# Reading the interface between a nanobody and a BolA/IbaG protein

The target was a BolA/IbaG family iron-sulfur metabolism protein from Gammaproteobacteria.

Target sequence: MDLAQLEAEMRSVLDAETVELQQDGNRLTVRVIAACFVGLNRVKRQQKVYAFLNDFIADGTLHAVSIKALAPEESI

Starting nanobody, numbered sequentially along the chain: QVQLVESGGGLVQAGGSLRLSCAASGSSVSSYDMGWYRQAPGKQRELVAVITTSGYPLYADSVEGRSTISSDNAKNTVYLQLSSLKPEDTAVYYCNADKFDARLGGTIYEYWGQGTQVTVSS

Predicted structure:
């Protein structure tokens, strides 16, 4: 799993102002700030993020993911 | 074209358990983010749980800790197990198949079942 490539893809596709990825073994922490999260509940925001991670979860590269997905006004 | 048929609803006493089933036809459930939603009378439809195409479960706060979403790809069926049922869980429960692609802005298209009634008595 290439973190730099994943970050770039997420930033581009989500038009995100912030994408921060931290991997510790098979665990990934994701912090994303993007306008596309405005009006979405927590599960719908996570669904957008998981769309980039499903292949890595399916092949066993990732076993645990922690997601913080914020609208820009929520990041103060 | 995907058709979704929910079953397993009914009347149950508070504190009881229920398993809802969503049988899919026309396409594999593994191609969709499969979800359960519910709508109580006079309220907006709310998300209950989603299982992603990778099999990862996501739960709304209202049911976390007392619900389990799962899939059986061989039977092309998605389940929602609810336990510790409360009267406020009374609603029509809908199955949803969400063809999701973040590159295309999210949901491309989705399908809904007709719903199954869950009634929790005190």
């Amino acid at each position: 799993m290439d973190l730099a490539q994943l970050e770039a893809e997420m930033r581009s596709v989500l038009d995100a102002e912030t994408v921060e990825l931290q991997q510790d073994g098979n665990r990934l922490t994701v912090r994303v700030i993007a306008a596309c999260f405005v009006g979405l509940n927590r599960v719908k925001r996570q669904q957008k993020v998981y769309a980039f991670l499903n292949d890595f979860i399916a092949d066993g590269t990732l076993h645990a993911v922690s997601i913080k997905a914020l609208a820009p006004e929520e990041s103060i | 074209q995907v058709q979704l048929v929910e079953s397993g609803g009914g009347l149950v006493q508070a504190g009881g358990s229920l398993r809802l089933s969503c049988a899919a036809s026309g396409s594999s459930v593994s191609s969709y983010d499969m979800g359960w939603y519910r709508q109580a009378p006079g309220k907006q439809r709310e998300l209950v749980a989603v299982i992603t195409t990778s099999g990862y479960p996501l739960y709304a706060d209202s049911v976390e800790g007392r619900s389990t979403i799962s899939s059986d790809n061989a039977k092309n069926t998605v389940y929602l197990q609810l336990s510790s049922l409360k009267p406020e869980d009374t609603a029509v429960y809908y199955c949803n198949a969400d063809k999701f692609d973040a590159r295309l802005g999210g949901t491309i298209y989705e399908y809904w079942g007709q719903g199954t009634q869950v009634t929790v008595s005190s």

All structures and outcomes here were computed, so every statement about binding is a prediction rather than a measurement.

## CDR2 and CDR3 along the target's central helix

The first step, T52->S in the binder's CDR2, was predicted to be neutral. Threonine had made a hydrogen bond to the target's N54, and serine made it too. Serine keeps the hydroxyl and drops only a methyl group, which apparently contributed little here. The starting design remained the incumbent.

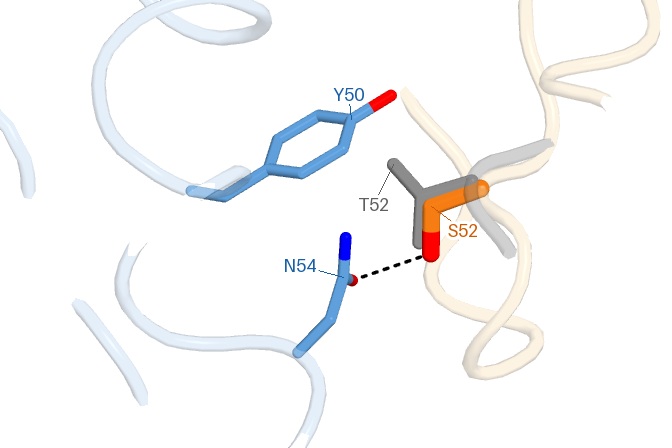
T52->S near the target's Y50 and N54, with the old side chain in gray, the new one in orange and target residues in blue. These views use one predicted model apiece and draw its polar contacts as dashes; some don't hold up in repeat predictions, and the text doesn't count them.

Next came S54->F in CDR2 with D98->E in CDR3, a pair predicted to be deleterious and not kept. The binder's S54 had hydrogen-bonded to the target's N54 while resting against it and I57, and D98 had hydrogen-bonded to the target's Q47. The variant could not be placed reliably. A ring without a hydroxyl or a longer acid could each have upset a close polar fit.

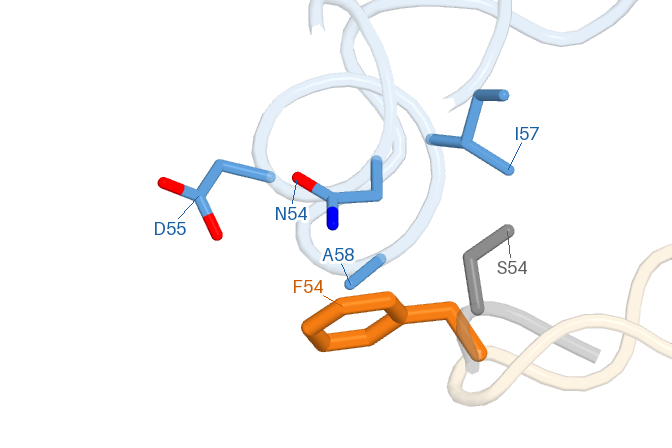
S54->F with the target's N54, D55, I57 and A58.

Y59->R in CDR2 and F100->I in CDR3 were together predicted to be harmless, leaving the incumbent in place. Binder position 59 held the target's R42 through a backbone hydrogen bond, which survived. F100 had lain across the target's Q47, K48 and A51, whereas isoleucine only grazed Q47 and A51, and the binder's D98 lost its hydrogen bond. New contacts from the binder's V50, L58 and A102 may have compensated.

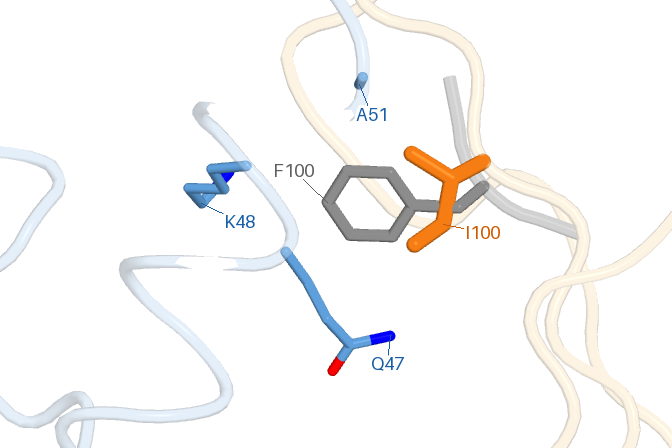
F100->I with the target's Q47, K48 and A51.

On its own, Y59->F was also predicted to be neutral and was not adopted. The backbone hydrogen bond to the target's R42 persisted. Tyrosine, arginine and phenylalanine had now all supported it, as one would expect of a contact made by the main chain.

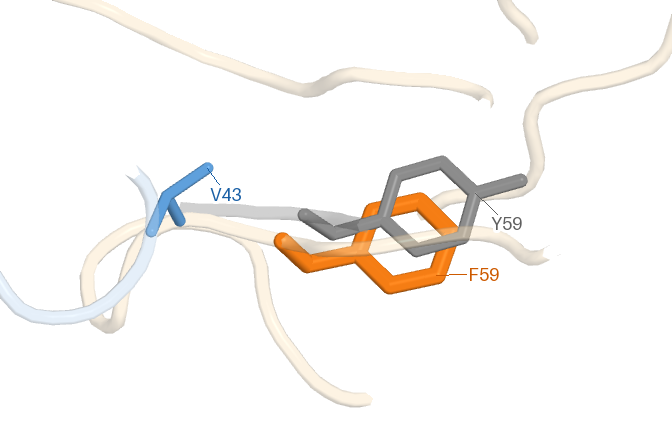
Y59->F with the target's V43.

## The CDR3 tip and the edge of CDR2

The following step combined A102->R and G106->P, both in CDR3. It was predicted to be harmless, and the incumbent stayed. Like alanine, the binder's new R102 touched the target's F52, but it also formed a salt bridge with the target's E9. The binder's R103 lost its own bridge to E9, so the charge pair had simply changed hands. Proline, like the glycine before it, only brushed the target's K48.

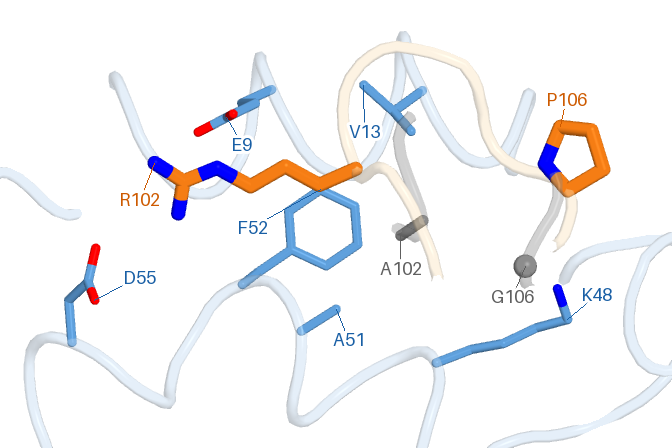
A102->R and G106->P with the target's E9, V13, K48, A51, F52 and D55.

For T53->N in CDR2, the predicted effect was neutral, and the mutation was left behind. Both residues hydrogen-bonded to the target's N54, suggesting that either small polar side chain could do this job.

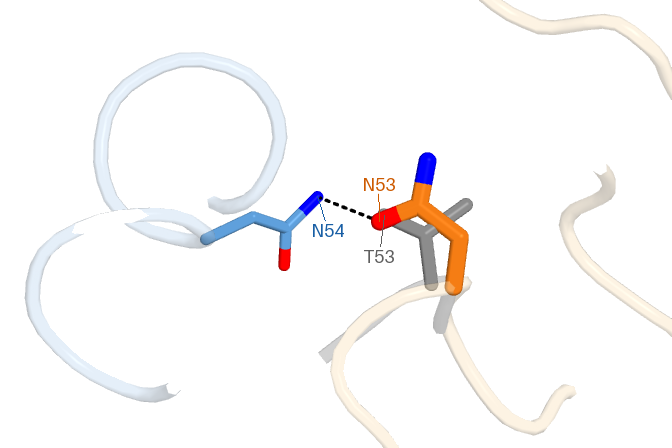
T53->N with the target's N54.

## The surface around target Q47 and Y50

L58->H in CDR2, made with F100->E in CDR3, was predicted to be harmful and was discarded. The binder's L58 had nestled among the target's V43, Q46 and Y50, while F100 covered Q47, K48 and A51. No dependable complex emerged for the variant. Both mutations put polar groups where nonpolar ones had been, and the cost of stripping water from them is a plausible explanation.

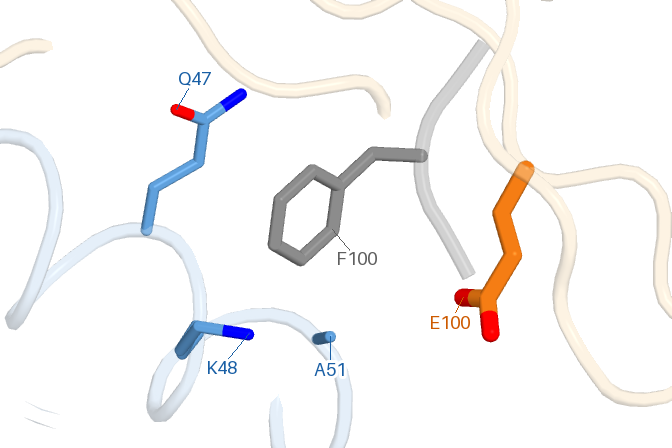
F100->E with the target's Q47, K48 and A51, the variant overlaid on the earlier design's pose.

Two CDR3 mutations, D98->T and F100->W, were jointly predicted to be deleterious, so the starting design stood. The variant's position on the target was too uncertain to read contacts from. Threonine may have failed to replace aspartate's hydrogen bond to the target's Q47, or tryptophan may have been too broad for the phenylalanine site.

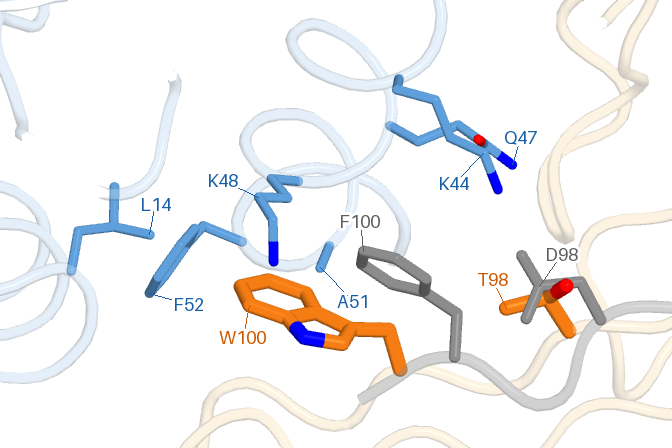
F100->W and D98->T with the target's L14, K44, Q47, K48, A51 and F52.

T52->V in CDR2 together with F100->Y in CDR3 was predicted to be strongly beneficial, and this design became the incumbent. Binder position 52 gave up its hydrogen bond to the target's N54 and instead leaned against the target's Y50. Valine has threonine's shape with a methyl in place of the hydroxyl, which suits an aromatic neighbor. The binder's Y100 covered the target's Q47, K48 and A51 just as phenylalanine had, while G105 lost a backbone hydrogen bond to the target's K48.

Better nonpolar contact with the target's Y50 is an appealing explanation. Neither mutation was tested alone, however, so the gain belonged to the pair.

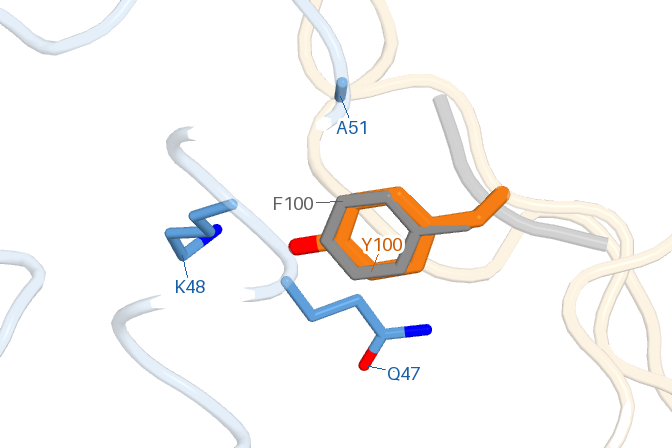
F100->Y with the target's Q47, K48 and A51.

Against this new incumbent, D33->Q in CDR1 plus V52->F in CDR2 was predicted to be very harmful and was rejected. The binder's Q33 kept the hydrogen bond to the target's Q47 and added close contact with it, and the binder's F52 touched both Q47 and Y50 of the target. The binder's D98 lost its bond to Q47, perhaps through crowding. With contacts gained elsewhere too, these changes did not readily explain so large a drop.

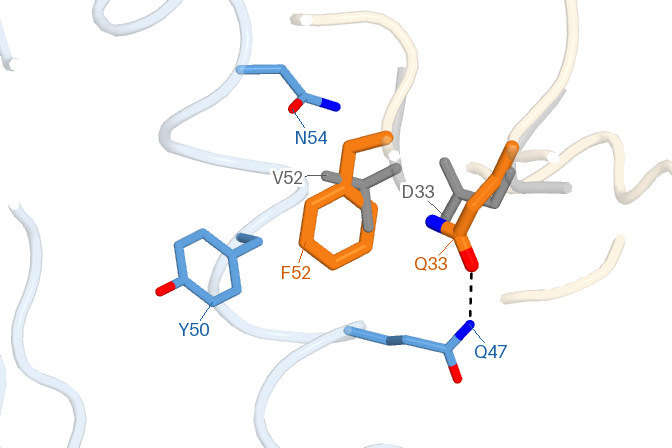
V52->F and D33->Q with the target's Q47, Y50 and N54.

## Binder positions 54 and 56, and the contact with target E9

S54->Q and Y56->M, both in CDR2, were predicted to be severely deleterious, and neither was retained. The binder's S54 had sat against the target's N54 and I57, and its Y56 against the target's Y50. The variant had no trustworthy binding mode. Two long, flexible side chains may have fitted less well than a compact serine and a rigid ring, though their effects could not be separated.

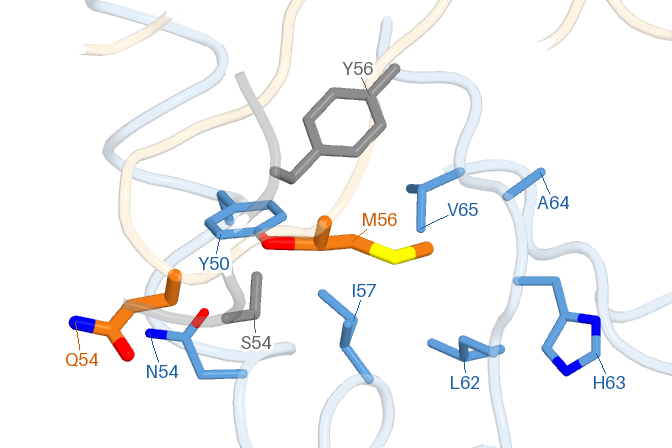
Y56->M and S54->Q with the target's Y50, N54, I57, L62, H63, A64 and V65.

Combining Y56->I in CDR2 with R103->S in CDR3 was predicted to be neutral, so the incumbent was unchanged. Isoleucine kept the contact with the target's Y50 and also reached I57. Serine had no consistent partner, whereas arginine had formed a salt bridge with the target's E9 and touched V13. The binder's D98 and Y100 also lost contacts with the target's Q47. Gains and losses may have cancelled.

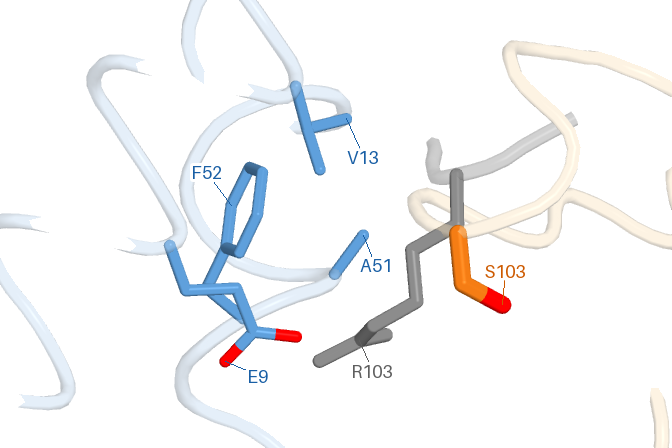
R103->S with the target's E9, V13, A51 and F52.

The single mutation Y56->I was predicted to be helpful and was carried forward in a new incumbent. The binder's I56 again spanned the target's Y50 and I57, where tyrosine had met only Y50. A branched hydrocarbon probably suited this nonpolar patch better. This variant differed from the previous one only in keeping R103, implying that the arginine was useful and that its removal had masked the benefit of isoleucine.

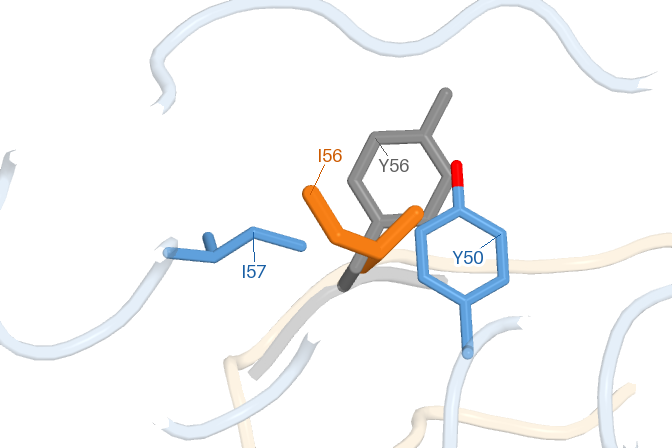
Y56->I with the target's Y50 and I57.

## The stretch from target V43 to Y50

D33->N in CDR1 and V52->H in CDR2 were together predicted to be highly deleterious, and were dropped. The binder's D33 had hydrogen-bonded to the target's Q47 and V52 had rested on the target's Y50, but the variant could not be docked with any certainty. As in the earlier step at these positions, the aspartate's charge disappeared and a ring replaced valine. Either change could have been responsible.

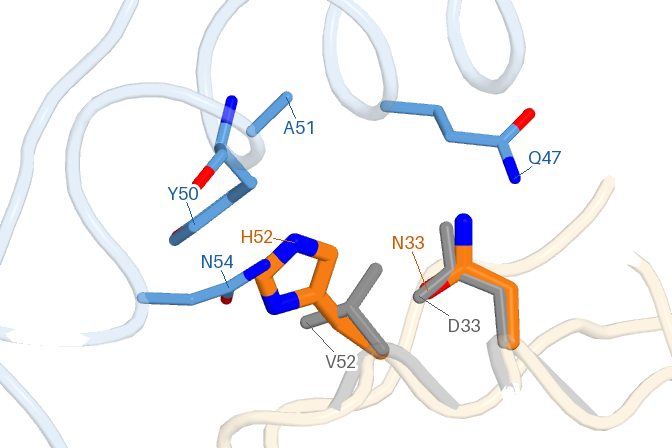
V52->H and D33->N with the target's Q47, Y50, A51 and N54, the variant overlaid on the earlier design's pose.

The next pair, L58->Q in CDR2 and Y100->D in CDR3, was predicted to be very harmful, and the incumbent held. The modelled complex was again unreliable. The step removed leucine from the target's V43, Q46 and Y50 and the ring from Q47, K48 and A51. An acid near the target's K48 might look attractive, but both variants with an acid at binder position 100 fared badly. Each also changed L58, so the blame remained shared.

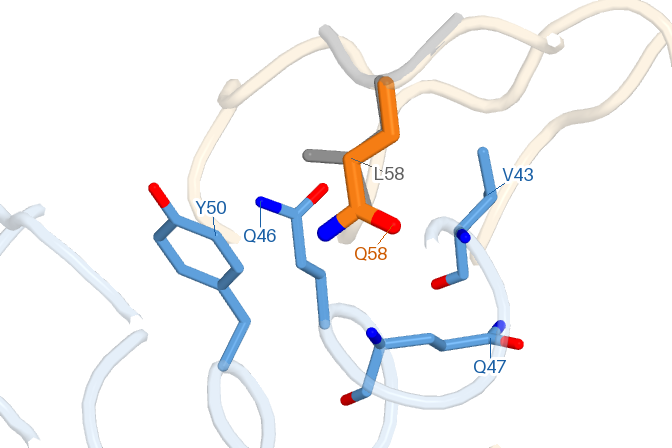
L58->Q with the target's V43, Q46, Q47 and Y50, the variant overlaid on the earlier design's pose.

With S54->R and L58->F, both in CDR2, the prediction was strongly deleterious, and the pair was set aside. No convincing arrangement on the target was found. Phenylalanine kept binder position 58 nonpolar but enlarged it, and arginine put a long, charged chain where serine had met the target's N54 and I57. Too much bulk at either site was a reasonable guess.

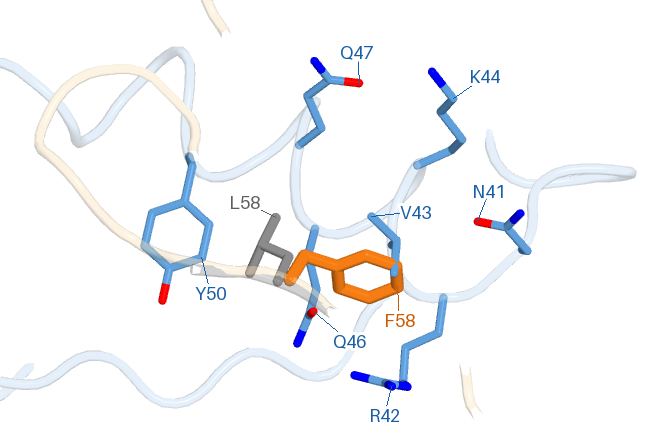
L58->F with the target's N41, R42, V43, K44, Q46, Q47 and Y50.

V50->G in CDR2 was predicted to be severely harmful and was not kept. The binder's valine had pressed against the target's V43, while glycine made only glancing contact with V43 and Q47. The binder's D33 and D98 both lost their hydrogen bonds to the target's Q47, and Y100 lost contact with it, although L58 gained some. This single mutation suggested that valine both filled space and helped hold its neighbors in position.

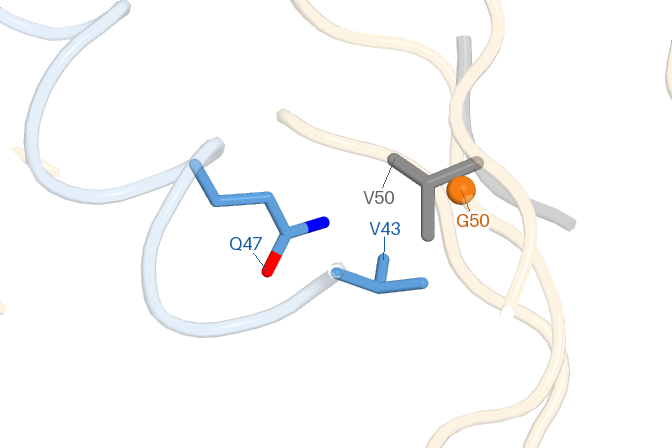
V50->G with the target's V43 and Q47.

## The whole interface

The best design carried T52->V, Y56->I and F100->Y. It was predicted to bind far better than the start, with a confidently modelled interface.

Final sequence: QVQLVESGGGLVQAGGSLRLSCAASGSSVSSYDMGWYRQAPGKQRELVAVIVTSGIPLYADSVEGRSTISSDNAKNTVYLQLSSLKPEDTAVYYCNADKYDARLGGTIYEYWGQGTQVTVSS

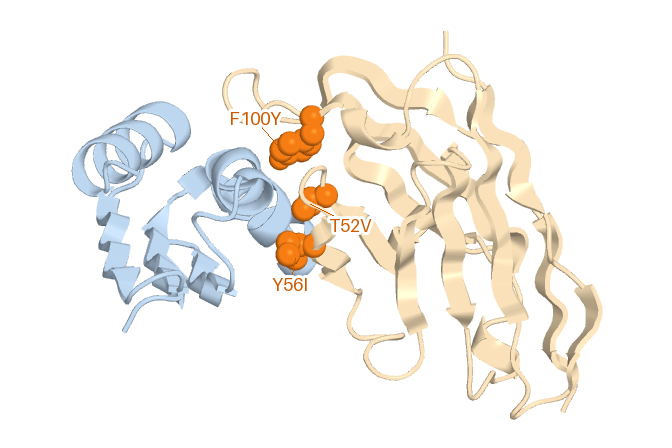
The final complex, with the target in pale blue, the binder in pale orange and the side chains that differ from the start as orange spheres.

## What this target wants from a binder

The predictions favored compact, branched nonpolar side chains along the target's helix: binder V50 against target V43, V52 against Y50, I56 across Y50 and I57, and L58 among V43, Q46 and Y50. The evidence was cleanest for V50 and I56, which were tested by single mutations. At binder position 100, the favored design laid a tyrosine over the target's Q47, K48 and A51, though isoleucine had been tolerated in one pair.

Around this core, the predictions favored keeping short polar residues, with binder D33 and D98 at the target's Q47 and binder T53 and S54 at the target's N54. They also favored the binder's R103 opposite the target's E9. In the framework, the binder's Y37 hydrogen-bonded to the target's K44, L47 touched V43, and D61 and E64 formed salt bridges with R42, but none of these was varied. Binder positions 53, 59, 102 and 106 accepted the changes tried.

The predictions argued most directly against removing the side chain at binder position 50. They also disfavored designs with rings at 52, larger residues at 54, replacements for D33 or L58, and an acid or tryptophan at 100, although each of those warnings rested on paired mutations.